# Fitting a nanobody to a helical face of rubrerythrin

A hydrophobic surface bordered by charges poses a double problem: a binder must displace water from the nonpolar side chains while leaving the charged ones solvated or paired. The target here, a bacterial rubrerythrin diiron-binding domain-containing protein, presents such a site, built mostly from helices.

Target sequence: MSIRNPERLKEVLSNPKRLARAFSRHTYGMLAWVDLFGGKLKSIRNIETKVIIARIIADNAKHAKLFADRANELGEKAETYKPPLIGQKIYDFLDAYDNPFEEFAYAWGSLIHFSSLLDLYHSVADSKSRAVIEEVQRDVKEHLKLLEKYFEVNANTSEKKKRAEEVKMVADKFYADREDEEIKWYAS

Starting nanobody: EVQLVESGGGVVQPGGSLRLSCAASGFTFSKYVMYWYRQAAGIERELIASINRGKLEVYVDSVKGRFTISRDNSENTMYLQMNSLRAEDTGLYYCAKTEVEELFIKTSAEDMDYWGQGTLVTVSS

Predicted starting complex, target first:
């Protein structure tokens, strides 16, 4: 778990309008993952893996809509979110290069971090926002189980298990490192 | 043959700056994550910065904001610009790489397969 300043984040996001700005951030992120995995889906040859990724893509699109609609209800336009430069660089990098094992491990670490953020948002959300968060949480729990199963099969040596954990930690570090910039977005 | 040759070390006062270079040969430089490590007297080598093939930079917290890693793929050279130097930055600075191409960094010195000879940086008043 690598939310660096959870009490600061709770304080900022206890305002529903600022929470809406967090939903705008995640609208962007979920559509970015739709684009990223959508663009790579053709190259995934394993049938079971392709089905898993397609399900995650579809759910990310659903979640983006849920977050965007809730942000609009709270008076924020989801399309106005501007990611930190480092976030844009990471997306461009993942899009430009192929290494499925590392990419899925990165996605897994990203999702674990996101799951922690959802728990935090839930703790401070108004009742309507909480209902949206709970629907996303249920699907994210399922996605995490699917990724765990994928790596149980595909990280079948101690070296591969270590590598998957290492990449997950790198993903977590990238999200933790940009936390201050995201807080500035929420409060702006 | 893989070769990594560091240069640019020297003696500098606190608050000063140095720029280190790592000249690489014997492999396709642009395809690899490149690493800067530091070894202070009596301790293990520690990762301080890395740059991947997409020029995505990673720093340890103690140097973030003061050090800048970069690469020039046309010259097969990696750089470390060190600003606002402190006494605790004193040490032997190594560039390193792994045998295998990977997207993201490895975090342990034991995973590095190739090392340069090191260049000494001394920060003293």
């Amino acid at each position: 778990m690598s939310i660096r300043n959870p009490e600061r984040l709770k304080e900022v996001l206890s305002n529903p309008k600022r929470l809406a700005r967090a939903f705008s951030r995640h609208t962007y992120g979920m559509l970015a993952w739709v684009d990223l995995f959508g663009g790579k889906l053709k190259s995934i040859r394993n049938i079971e893996t392709k089905v898993i990724i397609a399900r995650i893509i579809a759910d990310n699109a659903k979640h983006a809509k849920l977050f965007a609609d809730r942000a609009n209800e709270l008076g924020e336009k989801a399309e106005t979110y501007k990611p930190p430069l480092i976030g844009q660089k990471i997306y461009d990098f993942l899009d430009a290069y192929d290494n499925p094992f590392e990419e899925f491990a990165y996605a897994w670490g990203s999702l674990i971090h996101f799951s922690s953020l959802l728990d935090l948002y839930h703790s401070v959300a108004d009742s309507k926002s909480r209902a949206v968060i709970e629907e996303v949480q249920r699907d994210v729990k399922e996605h995490l189980k699917l990724l765990e199963k994928y790596f149980e099969v595909n990280a079948n040596t101690s070296e591969k298990k270590k590598r998957a954990e290492e990449v997950k930690m790198v993903a977590d570090k990238f999200y933790a490192d940009r936390e201050d910039e995201e807080i500035k977005w929420y409060a702006s | 043959e893989v070769q990594l040759v560091e240069s640019g070390g020297g003696v500098v006062q606190p608050g000063g700056s140095l720029r280190l270079s790592c000249a690489a040969s014997g492999f396709t430089f642009s395809k690899y994550v490149m690493y800067w490590y530091r070894q202070a007297a009596g301790i293990e080598r520690e990762l301080i910065a890395s740059i991947n093939r997409g020029k995505l930079e990673v720093y340890v917290d103690s140097v973030k904001g003061r050090f800048t890693i970069s690469r020039d793929n046309s010259e097969n050279t990696m750089y470390l610009q060190m600003n606002s130097l402190r006494a605790e930055d004193t040490g032997l600075y190594y560039c390193a790489k792994t045998e295998v191409e990977e997207l993201f960094i490895k975090t342990s010195a034991e995973d590095m397969d190739y090392w340069g000879q090191g260049t000494l940086v001394t920060v003293s008043s």

Numbering runs sequentially along each chain and follows no antibody scheme. All structures and outcomes are computed rather than measured, with each effect judged by comparing predicted interfaces.

At the start, the binder's CDR2 lies against target K89, I90, F93, Y97, K173 and F174, while CDR3 extends from F93 toward R163, E166 and V170. Each design makes two swaps in the template, the best-ranked binder up to that point.

## G54->I and T107->K

With G54->I and T107->K, computed binding goes down sharply. In the template, binder G54 only grazes target F93 and Y97, and binder T107 hydrogen-bonds to and rests against target E166. The variant cannot be placed reliably, so crowding at 54 and loss of the threonine's fit are only possible explanations.

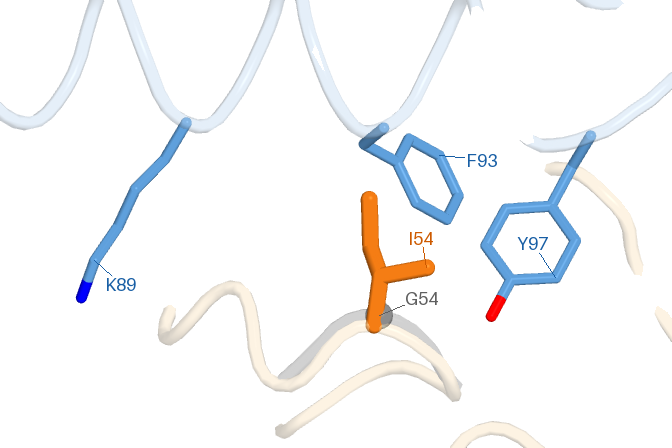
G54->I, overlaid on the template's pose near target K89, F93 and Y97, with the old side chain gray, the new one orange and target residues blue. In every panel, a dashed line is a polar contact in that particular model; the text follows the consensus of the predictions, so the two can differ.

## N52->L and I105->P

Predicted affinity is much higher with N52->L and I105->P. In CDR2, leucine meets target F93 as asparagine did, but offers the ring a hydrocarbon in place of a polar amide. In CDR3, proline keeps the backbone hydrogen bond to target R163, adds packing against V170 and may stiffen the loop. Binder E102 loses both its salt bridge to target R163 and its unfavorable approach to target E102. Neither swap can be credited alone, and both enter the template.

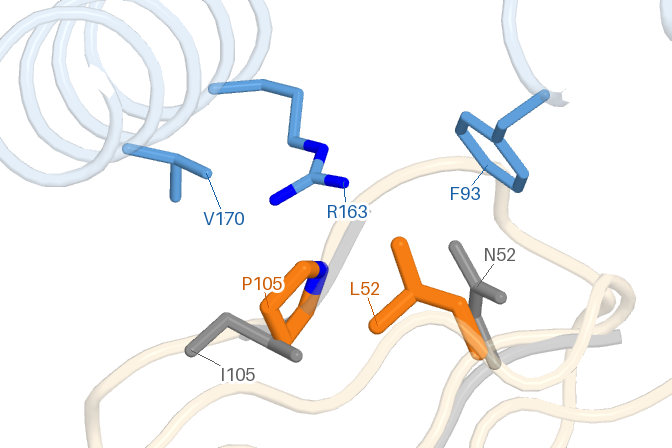
N52->L and I105->P beside target F93, R163 and V170.

## R53->S and D111->E

The pair R53->S and D111->E is expected to hurt badly. Serine replaces the arginine's packing against target Y97 with a hydrogen bond. Glutamate at binder 111, like aspartate, pairs with target K162 and sits near the similarly charged E166. Reduced cover of the tyrosine may be the cost, along with binder E102 again approaching target E102.

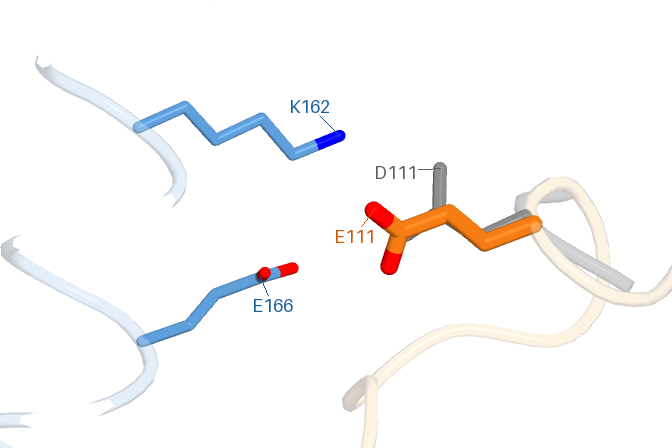
D111->E beside target K162 and E166.

## L52->I and K106->W

Computed binding falls steeply after L52->I and K106->W. The template's L52 lies against target F93, while its K106, in CDR3, only brushes target R163 and E166. No dependable pose emerges to show whether isoleucine's branching near the backbone or tryptophan's bulk is responsible.

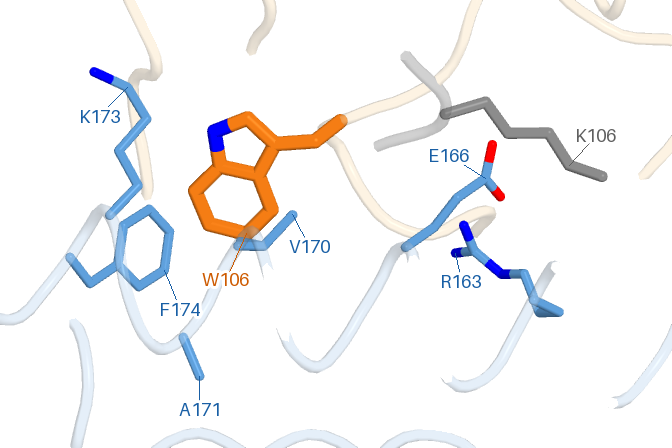
K106->W, overlaid on the template's pose near target R163, E166, V170 and F174.

## P105->G and K106->H

Together, P105->G and K106->H are predicted to be very harmful. Histidine gains packing against target R163 and a hydrogen bond to E166, though binder T107 loses a hydrogen bond to that glutamate. Glycine keeps the backbone bond to target R163 but gives up V170. Lost packing and a looser loop plausibly outweigh the gains.

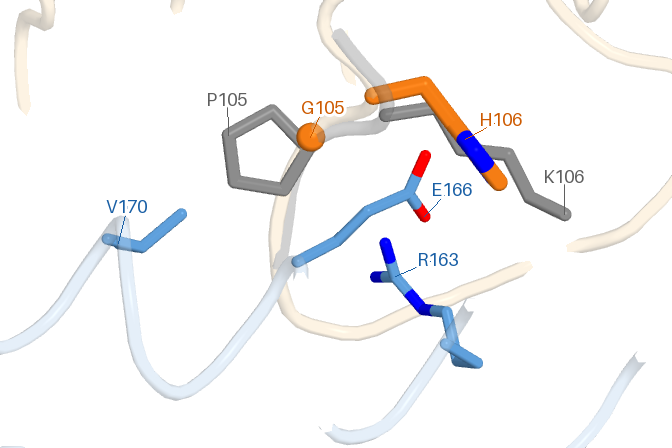
P105->G and K106->H with target R163, E166 and V170.

## F104->L and K106->V

The design carrying F104->L and K106->V has much lower predicted affinity. Binder F104 nestles among target F93, L94, E102, Y106, V167 and V170. Leucine preserves the backbone hydrogen bonds to target E102 and R163, but its side chain reaches only Y106 and V167. The pocket appears underfilled, and valine's new contact with target E166 does not rescue the design.

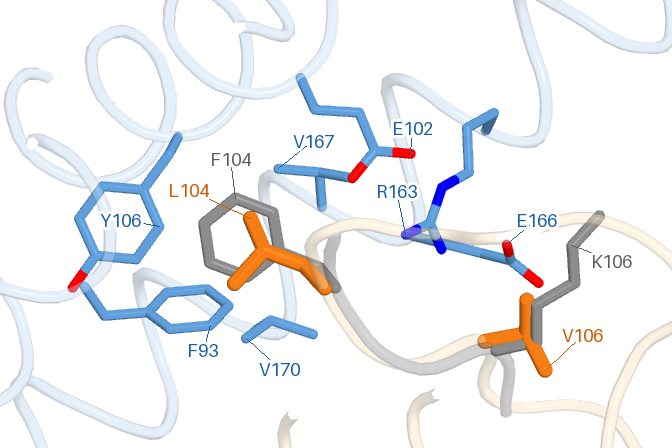
F104->L and K106->V among target F93, Y106, E166, V167 and V170.

## G54->A and K55->D

The CDR2 swaps G54->A and K55->D are predicted to be harmless, with no clear gain. Alanine turns a glancing contact with target F93 into packing, while neither residue at binder 55 steadily touches the target. A methyl group seems to fit at 54, but the template stays as it is.

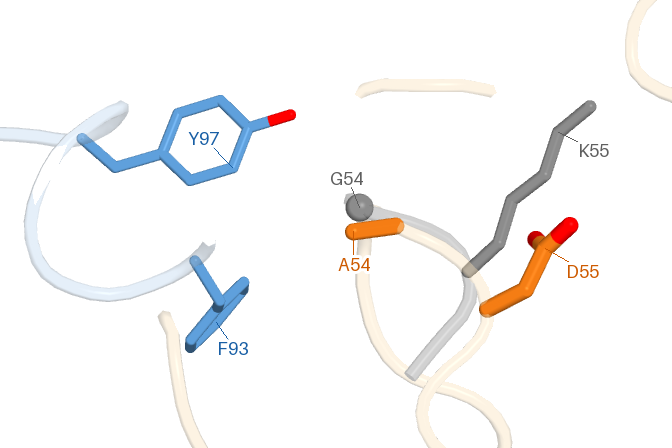
G54->A and K55->D with target F93 and Y97.

## L52->K and K106->Q

Combining L52->K with K106->Q sends computed binding far down. The swaps put a charge where leucine met target F93 and remove one near target R163 and E166. Burying a charged amine against the ring could be costly, but without a trustworthy model of this complex that remains conjecture.

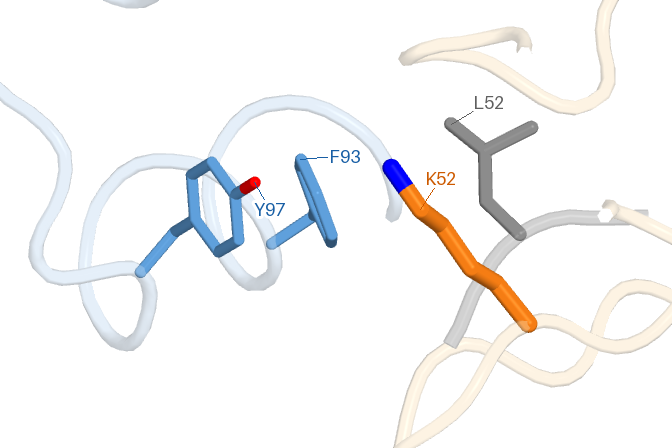
L52->K near target F93 and Y97.

## K55->D and V100->G

With K55->D and V100->G, computed binding goes up. Neither binder position holds a steady target contact before or after, so the contacts do not explain the gain. An indirect effect on loop shape or overall charge is possible. Both swaps join the template.

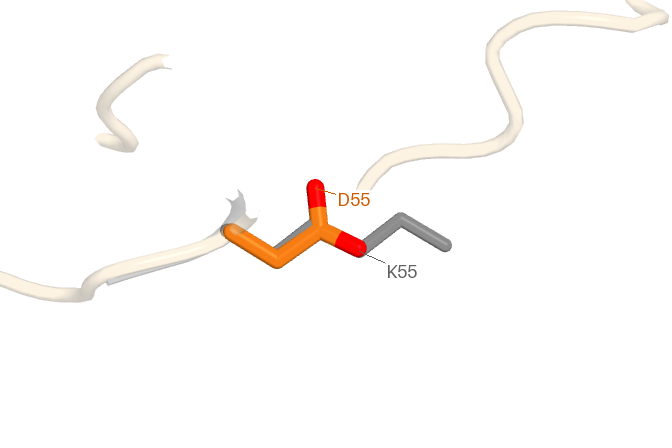
K55->D, with no target residue close enough to be drawn.

## L103->V and K106->Q

Predicted affinity is far lower for L103->V with K106->Q. Valine in CDR3 still touches target F93 and Y97, but loses the leucine's contact with N99 and its backbone hydrogen bond to target E102. Binder K106 rests against target R163 in this template, whereas glutamine hardly reaches it. Shortening either side chain may loosen the fit.

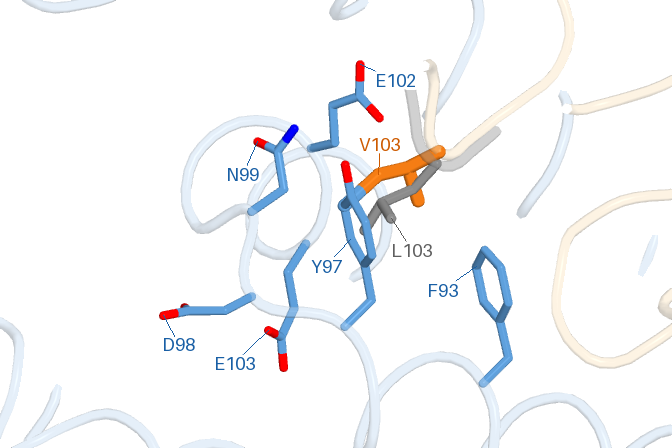
L103->V near target F93, Y97, N99 and E102.

## E102->R and F104->L

A large drop in computed binding follows E102->R and F104->L. The binder's glutamate lay against target R163, so arginine sets two positive charges side by side. Leucine keeps its backbone bonds and touches target Y106, V170 and F174, but again loses F93. Both swaps may contribute, despite a new salt bridge from binder K106 to target E166.

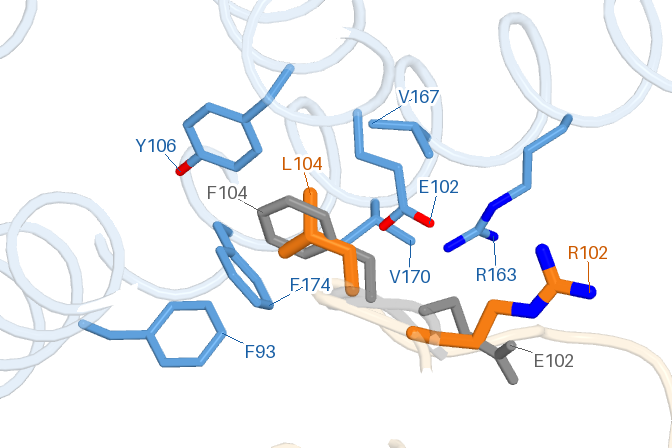
E102->R and F104->L with target F93, Y106, R163, V170 and F174.

## R53->W and K106->W

Introducing R53->W and K106->W is expected to hurt greatly. The template's flexible arginine and lysine lie against target Y97 and R163, respectively. Rigid indole rings may not fit the same spaces, although the modelled complex is too uncertain to tell.

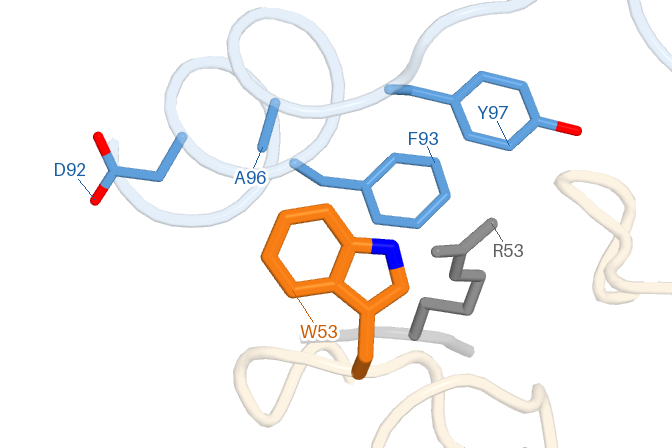
R53->W near target D92, F93, A96 and Y97.

## V58->I and L103->W

Computed binding holds about steady with V58->I and L103->W. Isoleucine in CDR2 retains target F174 and trades K173 for V170. Tryptophan covers target F93 and Y97 and reaches A96 instead of N99, while binder 103 and 104 both lose their backbone hydrogen bonds to target E102. The broader ring may offset those losses. Neither swap is kept.

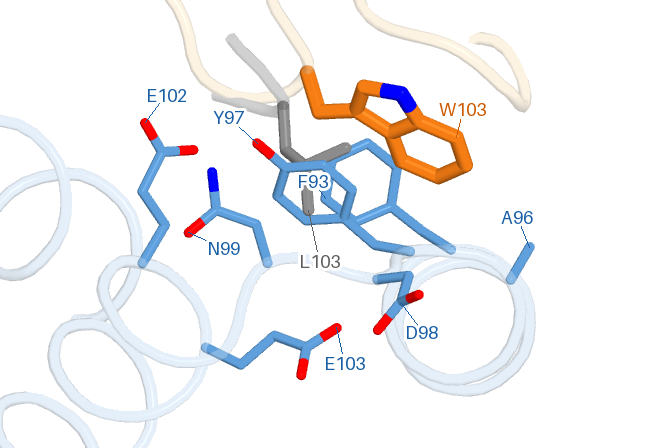
L103->W with target F93, A96, Y97, N99 and E102.

## R53->K and L103->W

Pairing R53->K with L103->W leaves predicted affinity essentially unchanged. Lysine leans on target F93, whereas arginine leaned on Y97. Tryptophan again spans target F93, A96 and Y97, now also hydrogen-bonding to the F93 backbone, and the backbone bonds to target E102 are again lost. This looks like an even exchange, and the template is retained.

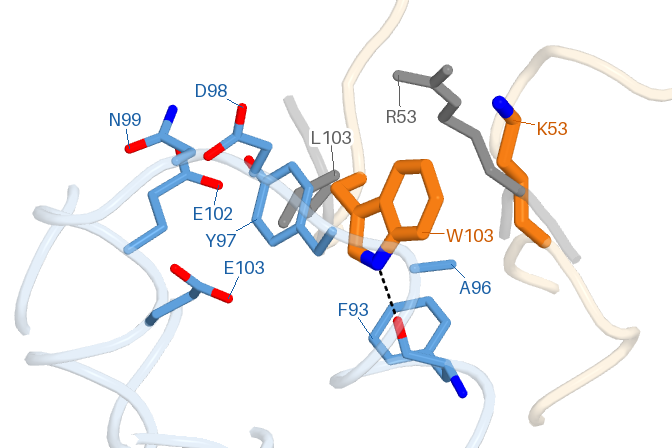
R53->K and L103->W near target F93, A96, Y97 and E102.

## L52->H and Y59->F

The swaps L52->H and Y59->F are predicted to be strongly harmful. Histidine still contacts target F93, but is more polar than leucine. Phenylalanine at binder 59 loses the backbone hydrogen bond to target K173 and scarcely touches it. Either a poorer match to the aromatic ring or the missing bond could be responsible.

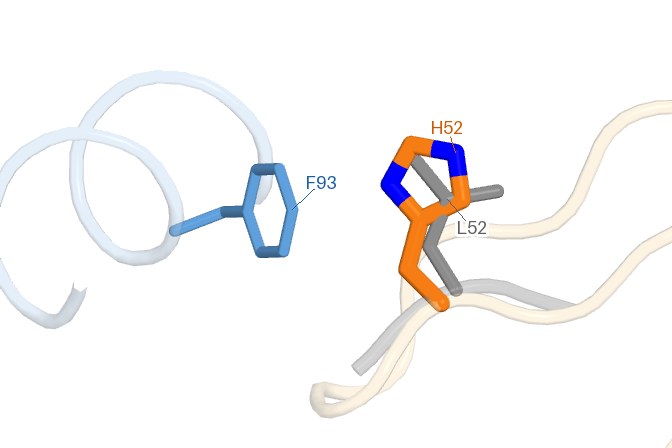
L52->H beside target F93.

## F104->Y and K106->E

For F104->Y with K106->E, predicted affinity is much lower. Tyrosine brings a hydroxyl to the largely nonpolar pocket that phenylalanine filled, and glutamate reverses a charge beside target R163 and close to E166. Either could be unfavorable, but no reliable pose is available to distinguish them.

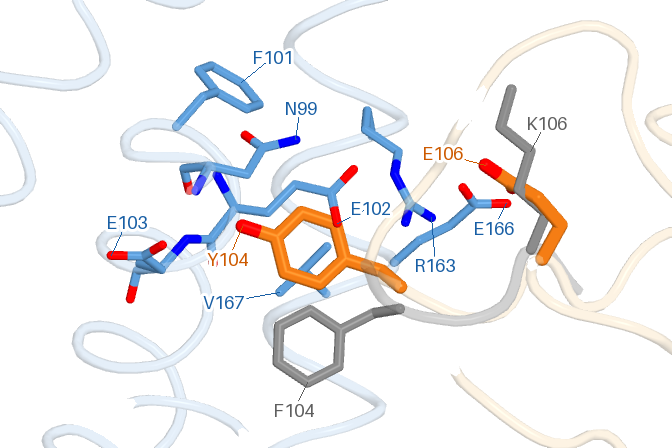
F104->Y and K106->E, overlaid on the template's pose near target E102, R163, E166 and V167.

## The design with N52->L, K55->D, V100->G and I105->P

The best-ranked design of the series carries N52->L, K55->D, V100->G and I105->P. Its interface is modelled with confidence, and its predicted affinity is far higher than that of the starting nanobody.

Final sequence: EVQLVESGGGVVQPGGSLRLSCAASGFTFSKYVMYWYRQAAGIERELIASILRGDLEVYVDSVKGRFTISRDNSENTMYLQMNSLRAEDTGLYYCAKTEGEELFPKTSAEDMDYWGQGTLVTVSS

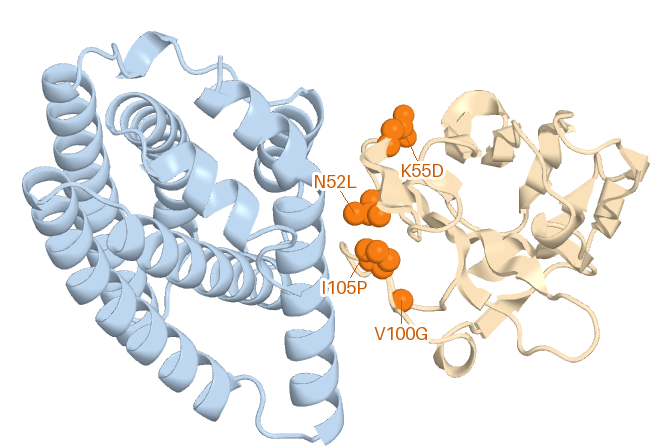
The whole final complex, with the target pale blue, the binder pale orange and the side chains that differ from the start as orange spheres.

## What this target wants from a binder

The predictions favor a nonpolar CDR3 core held by backbone hydrogen bonds. Binder F104 fills the pocket formed by target F93, Y106, V167 and V170, and binder P105 adds cover on target V170. Binder 103 appears to need a large hydrophobic side chain, leucine or tryptophan, over target F93 and Y97.

In CDR2, the favored designs have leucine at 52 against target F93, arginine or lysine at 53, a small residue at 54, an aliphatic one at 58 and tyrosine at 59. Around the rim, they keep binder T107 hydrogen-bonded to target E166, and binder D61, K64 and D111 paired with target K173, D177 and K162, respectively.

The predictions argue against polar residues at binder 52, smaller side chains at 103 through 105, and a positive charge at 102 facing target R163. Every design that replaces binder K106 also has much lower computed binding, so lysine is the cautious choice there. Because the swaps all come in pairs, each of these single-position preferences remains an inference.